Researcher: What surface does this nanobody cover on its target, a nucleotidyltransferase domain-containing protein from Bacillaceae?

Target: MATTTDTIFREIKQYVQFVHGGMTVEKVILFGSYANGTATTDSDVDIAIVSPNFGKAPLMEKLDLYGWLHDASVRVLLQPFPFGSEEFKHTDDFFINEIKKTGADITYLLEQ

Starting nanobody: EVQLVESGGGLVQAGGSLRLSCAASGFTVSDNAMYWYRQAPGKEREWVAAIINDGLTDYADSVKGRFTISRDNSKNTVYLQMNSLKPEDTAVYYCNVDPLALWDDDGNYWGQGTQVTVSS

Co-folded model of the target and the binder:
Amino acid sequence: MATTTDTIFREIKQYVQFVHGGMTVEKVILFGSYANGTATTDSDVDIAIVSPNFGKAPLMEKLDLYGWLHDASVRVLLQPFPFGSEEFKHTDDFFINEIKKTGADITYLLEQ
Amino acid sequence: EVQLVESGGGLVQAGGSLRLSCAASGFTVSDNAMYWYRQAPGKEREWVAAIINDGLTDYADSVKGRFTISRDNSKNTVYLQMNSLKPEDTAVYYCNVDPLALWDDDGNYWGQGTQVTVSS
Repeated sequence: MATTTDTIFREIKQYVQFVHGGMTVEKVILFGSYANGTATTDSDVDIAIVSPNFGKAPLMEKLDLYGWLHDASVRVLLQPFPFGSEEFKHTDDFFINEIKKTGADITYLLEQ
Repeated sequence: EVQLVESGGGLVQAGGSLRLSCAASGFTVSDNAMYWYRQAPGKEREWVAAIINDGLTDYADSVKGRFTISRDNSKNTVYLQMNSLKPEDTAVYYCNVDPLALWDDDGNYWGQGTQVTVSS
């Protein structure tokens, strides 16, 4: 299915608002190909979900985020990644640092 | 030092148009998500439009189809073209950036705002 800009943001909004209804979401960051302008119609939509509720059980946290994809009826190929708030702010991790350098803060989607 | 300076506000009749500008310094607009917000008297600030790093745009439902966000990277400036203005669009309009590299330190940056008044 061809994915338009309006569809991507609408579906990210649906998803993150659904997640925020079930937990505290502090930041939502779009990264990867959609943030750096290299996305194609087949590209994943990579988003970081930063929460004070994350950081203790990464595998289970990622499974929870994927479970919410189904419940939110999201149709785009969304790939959510969980990060604890303290982990994201303070860890000198290559992946986190790359997200900070190249990602786009889209937390405004929580406000409607 | 990060600075955002809005301009282009004014008084306009309903159905009219205005173009707002946000001149940025201290960072590169194309490397960051950039936003327009507005605040009407007695109301909470609300998000209006976004343009993200790769040029994708998004709009609040109340302005979709009427407003267009854009940027000119050579001028490090973000614009908001506002068409078919309504009295409900009356507000102070603010340009905003929250660079992720500064999230834990200086944080969120706002311009001083530009007043838009739409008369019926």

Modeller: It covers a patch of helices, strands and loops, including the target's aromatic F9 and Y108, its loop from G103 to I106, and its charged K27. The nanobody reaches it with all three binding loops, CDR1 to CDR3, and a little framework. Every structure and binding outcome here is a computed prediction, with no experimental measurement behind it. Numbering runs sequentially along each chain, not by an antibody scheme.

Researcher: Call the best design at each point the parent. What does the first trial, G55E in CDR2, do?

Modeller: Predicted affinity is far higher, and this becomes the parent. Neither glycine nor glutamate keeps a steady contact with the target. Nearby, however, binder N53 gains hydrogen bonds to the backbone of target Y34 and A35 while letting go of G103 and A104, and binder D54 leaves target A35. Replacing a flexible glycine may favor a different loop shape.

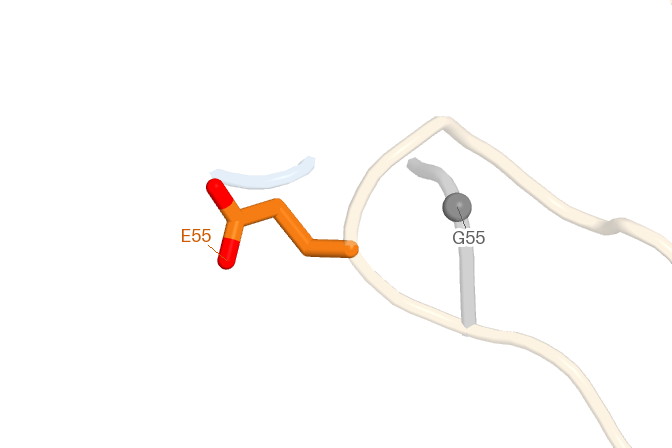
G55E, with the old residue gray and the new orange; target residues, blue in other close-ups, are too distant to appear. Throughout, dashed lines are the polar contacts of just the one model drawn; the text counts only contacts that most of the models share.

Researcher: And L56S, next door?

Modeller: That swap makes predicted affinity far lower, so leucine stays. L56 rests against T5 and F9 in a target helix, while serine reaches only F9. Binder I52 also shifts from target A104 to F9. A small polar side chain probably covers this nonpolar surface poorly.

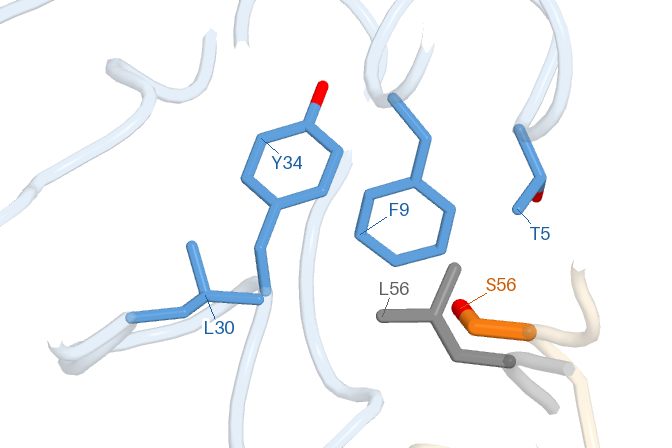
L56S beside target T5, F9, L30 and Y34.

Researcher: What about A50H, also in CDR2?

Modeller: Predicted affinity is much lower, and the parent stands. Alanine sits against target Y108, but the histidine variant cannot be placed reliably. I infer that there is too little room for a ring.

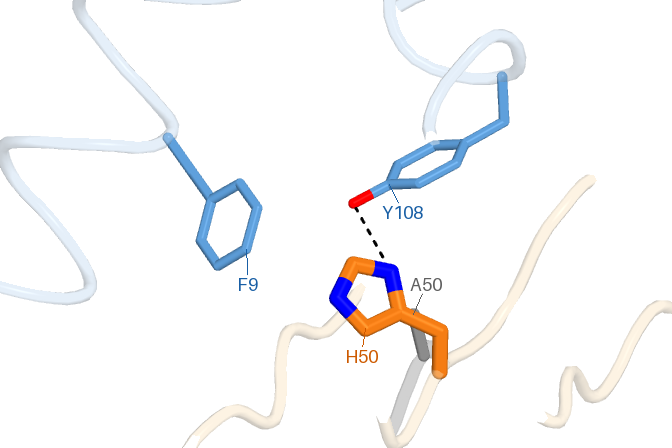
A50H with target F9 and Y108.

Researcher: How do G107Y and N108D fare together in CDR3?

Modeller: They give higher predicted affinity, and both are carried forward. Neither position holds a lasting target contact before or after. Elsewhere, binder D58 is no longer close to target D6, which may ease repulsion between their negative charges. The trial cannot tell us which swap is responsible.

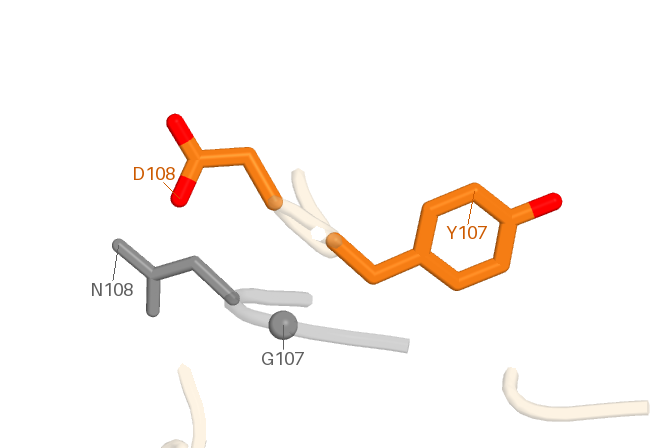
G107Y and N108D, with no target residue near enough to draw.

Researcher: What happens with D98N in CDR3?

Modeller: Predicted affinity is about the same, so D98 remains. The aspartate lies against target A104 and D105 and hydrogen-bonds to the D105 backbone, despite their like charges. Asparagine only grazes target K27 and D105. Relief from repulsion may be offset by the lost contacts.

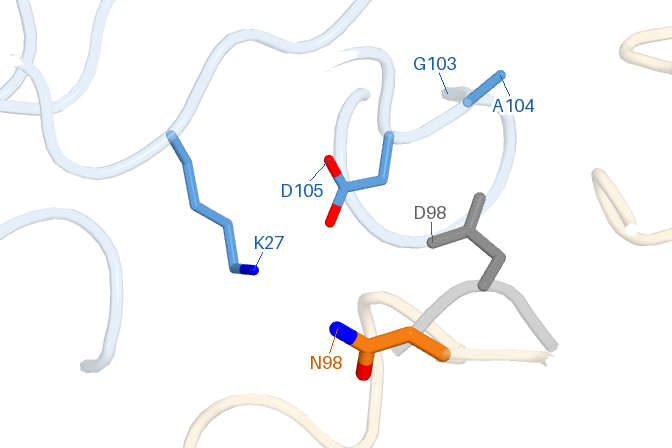
D98N near target K27, G103, A104 and D105.

Researcher: And T57D in CDR2?

Modeller: There is little change in predicted affinity, and the parent keeps threonine. Both side chains merely brush target T5 and F9, so the added charge seems to have little to act on.

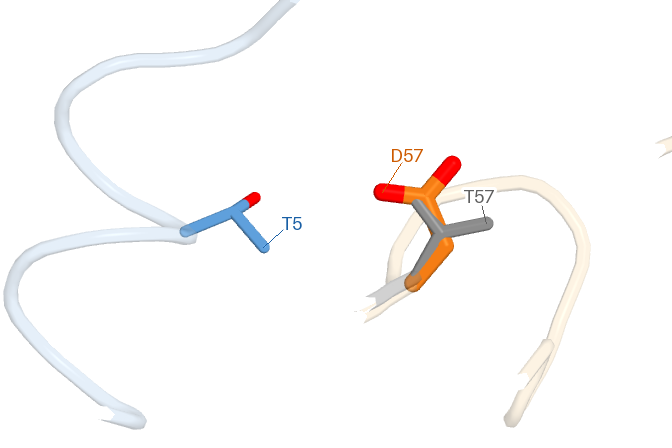
T57D beside target T5.

Researcher: What does L56R do?

Modeller: It leaves predicted affinity far lower and is dropped. Where leucine covers target T5 and F9, the arginine variant has no dependable bound arrangement. A long, charged side chain probably suits that surface poorly.

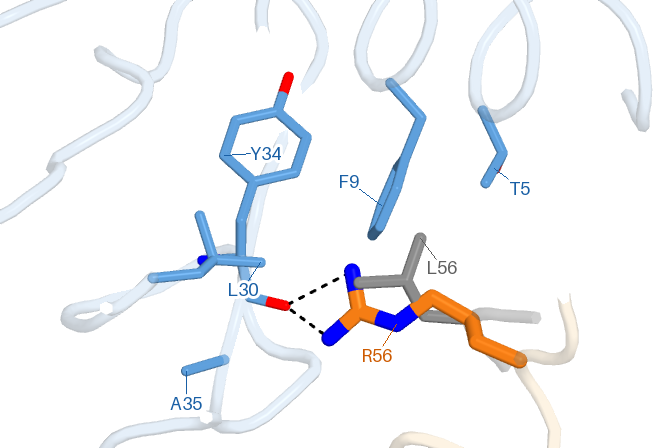
L56R with target T5, F9, L30, Y34 and A35.

Researcher: How about D105N in the binder's CDR3?

Modeller: Predicted affinity hardly moves, and the swap is not kept. The aspartate has only a glancing contact with target K89, and asparagine has nothing steady. That pairing of opposite charges appears to contribute little.

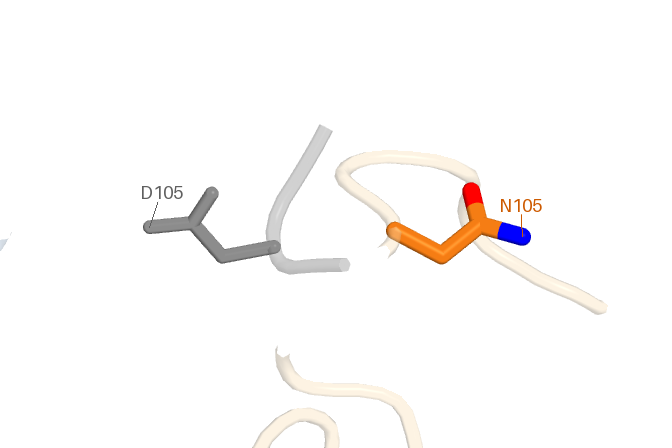
D105N, with the old binder laid onto the new pose and no target residue close enough to draw.

Researcher: What comes of L56F?

Modeller: Much lower predicted affinity, so L56 stays. Phenylalanine keeps target T5 and F9 and adds Y34, but binder I52 loses target A104. The ring may push the loop out of place. Taken with serine and arginine, this suggests that leucine's size and shape matter as well as its nonpolar character.

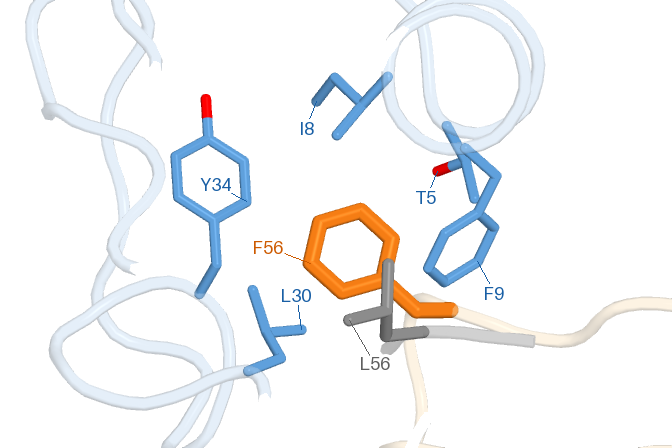
L56F among target T5, I8, F9, L30 and Y34.

Researcher: And I52P in CDR2?

Modeller: Predicted affinity is far lower, and isoleucine is retained. I52 leans on target A104, whereas proline meets I106 instead. Binder N53 also loses its hydrogen bond to the backbone of target Y34. Proline restricts the backbone and lacks an amide hydrogen, so it may distort the stretch that positions N53.

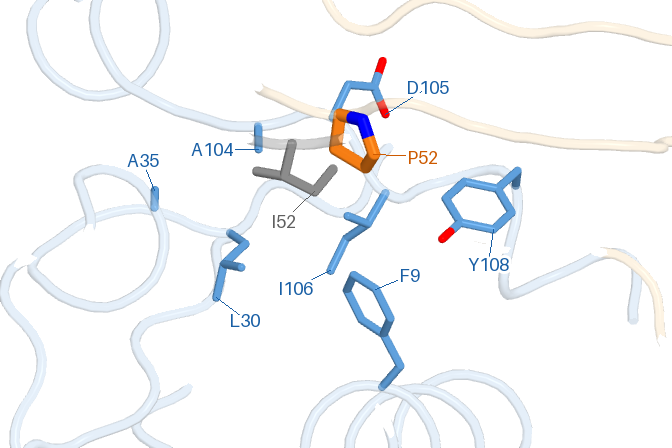
I52P with target residues including A35, A104, I106 and Y108.

Researcher: What if L56S is combined with L100Y in CDR3?

Modeller: The pair has lower predicted affinity, and neither is kept. Serine again holds target F9 but loses T5, and binder I52 picks up F9. L100 nestles against target I29, K100 and D105, while tyrosine finds no stable partner. The drop is smaller than for L56S alone, but the parent differs, so the effect of L100Y cannot be separated out.

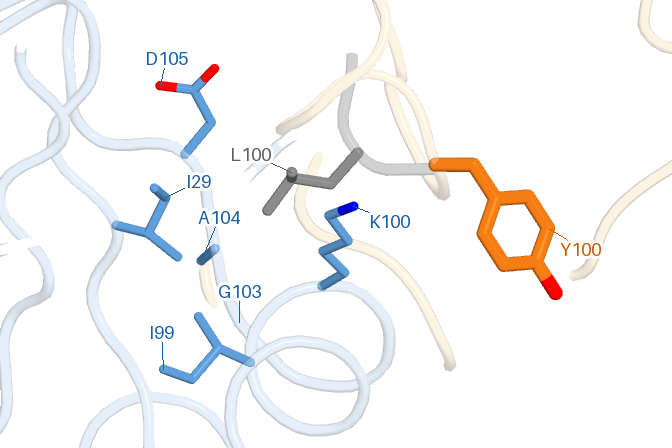
L100Y with target residues including I29, K100 and D105.

Researcher: How does D58Y in CDR2 fare?

Modeller: Predicted affinity ends up much lower, leaving the parent in place. D58 touches target F9 and Y108 and hydrogen-bonds to Y108. With tyrosine, the binder's placement becomes uncertain. The larger side chain plausibly crowds the site and forfeits that bond.

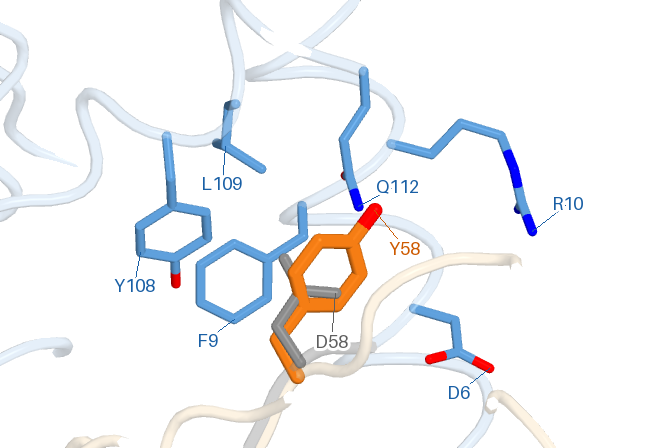
D58Y with target residues including D6, F9 and Y108.

Researcher: And A50Y?

Modeller: Far lower predicted affinity means alanine stays. Its contact with target Y108 gives way to a complex that cannot be modelled with confidence. As with histidine, lack of space is the likely reason.

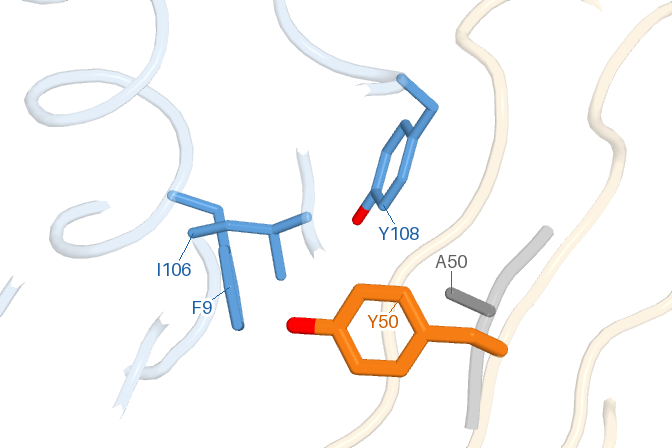
A50Y near target F9, I106 and Y108.

Researcher: What about A33I in CDR1?

Modeller: Predicted affinity is far lower, and the swap is discarded. Alanine just skims target A104, and no trustworthy pose emerges with isoleucine. A light contact need not mean there is room for a branched side chain.

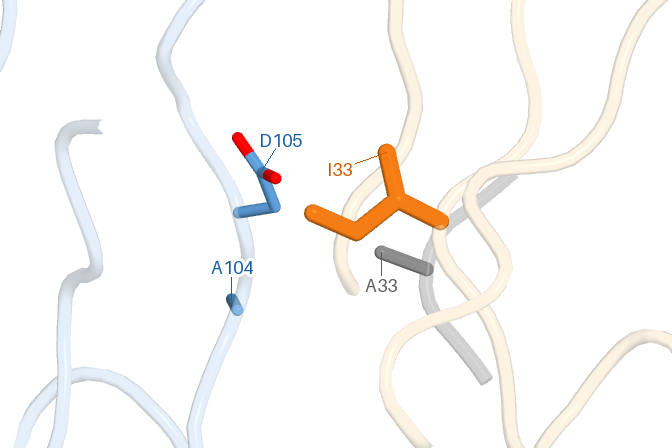
A33I beside target A104 and D105.

Researcher: What do A50W and D98W do together?

Modeller: They make predicted affinity much lower, so both are set aside. In the parent, A50 meets target Y108 and D98 meets target A104 and D105, but the variant's contacts are too uncertain to read. Bulk at position 50 could be enough to explain this, which leaves D98W's own effect unknown.

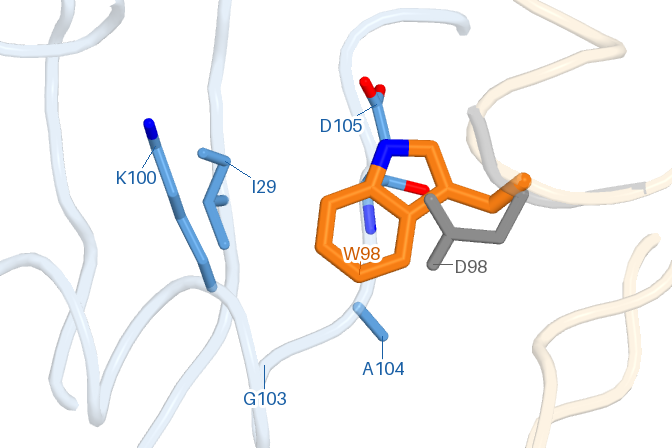
D98W, with the variant laid onto the earlier design's pose, near target I29, K100, G103, A104 and D105.

Researcher: And P99F in CDR3?

Modeller: Predicted affinity is higher, making this the new parent. Proline lightly touches target D105, and phenylalanine makes no persistent target contact. The contacts do not explain the gain.

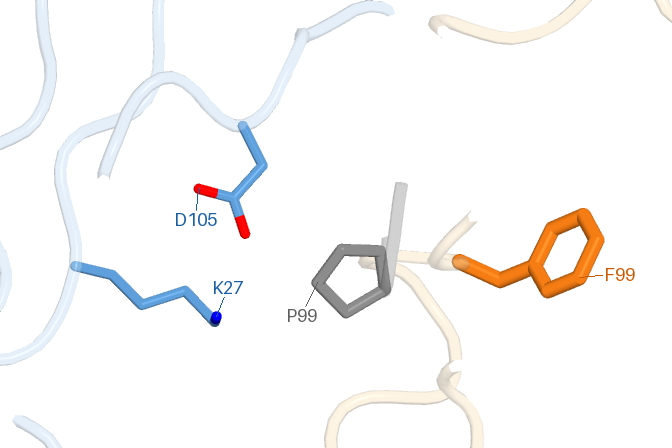
P99F with target K27 and D105.

Researcher: What happens with E55G and D98N together?

Modeller: Predicted affinity is essentially unchanged, and the parent keeps E55 and D98. E55 grazes target T5 and G37, and glycine only T5. N98 removes the like-charge pairing with target D105 but loosens that contact. Binder Y107 now meets target K27 and hydrogen-bonds to target D105, while binder L100 loses both partners. Either these shifts offset the return to glycine, or glutamate matters less in this parent.

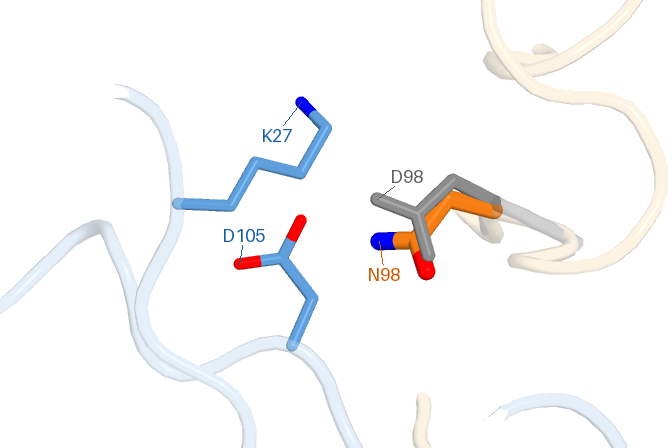
D98N beside target K27 and D105.

Researcher: Which design comes out best overall?

Modeller: The one carrying G55E, P99F, G107Y and N108D. Its predicted affinity is far higher than the starting nanobody's, and its interface is modelled with confidence.

Final nanobody: EVQLVESGGGLVQAGGSLRLSCAASGFTVSDNAMYWYRQAPGKEREWVAAIINDELTDYADSVKGRFTISRDNSKNTVYLQMNSLKPEDTAVYYCNVDFLALWDDDYDYWGQGTQVTVSS

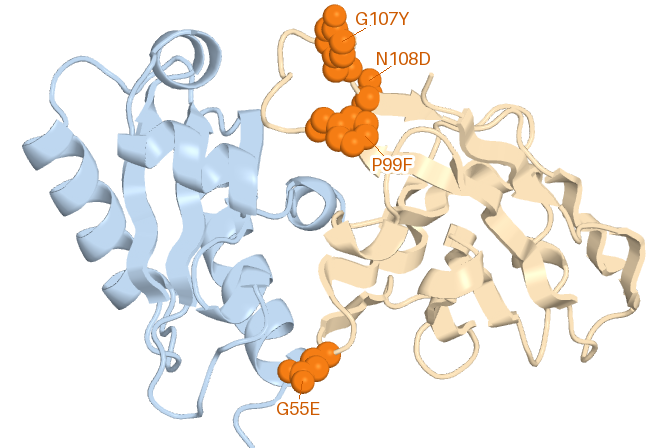
The whole final complex, with the target pale blue, the binder pale orange and side chains that differ from the start as orange spheres.

Researcher: So what does this target want from a binder?

Modeller: The predictions favor a close fit around target F9 and Y108: a small alanine at binder position 50, leucine at 56 and a hydrogen-bonding aspartate at 58. Beside target A104, they favor alanine at 33 and isoleucine at 52, with binder N53 bonding to the backbone of target Y34 and A35.

Other contacts are not tested singly. Binder Y35 and W47 lie against target Y108, and binder K64 forms a salt bridge with target D6. In CDR3, nonpolar L100 covers the area around target I29 and K100, and W103 the area around V50 and F88.

The predictions argue against bulk at 33, 50 or 58, proline at 52, and small polar, charged or aromatic replacements for L56. Changing the charge at binder 57, 98 or 105 makes little difference. The predicted gains come from loop positions with little or no direct target contact, so the favored approach is to preserve the closely packed residues and vary their neighbors.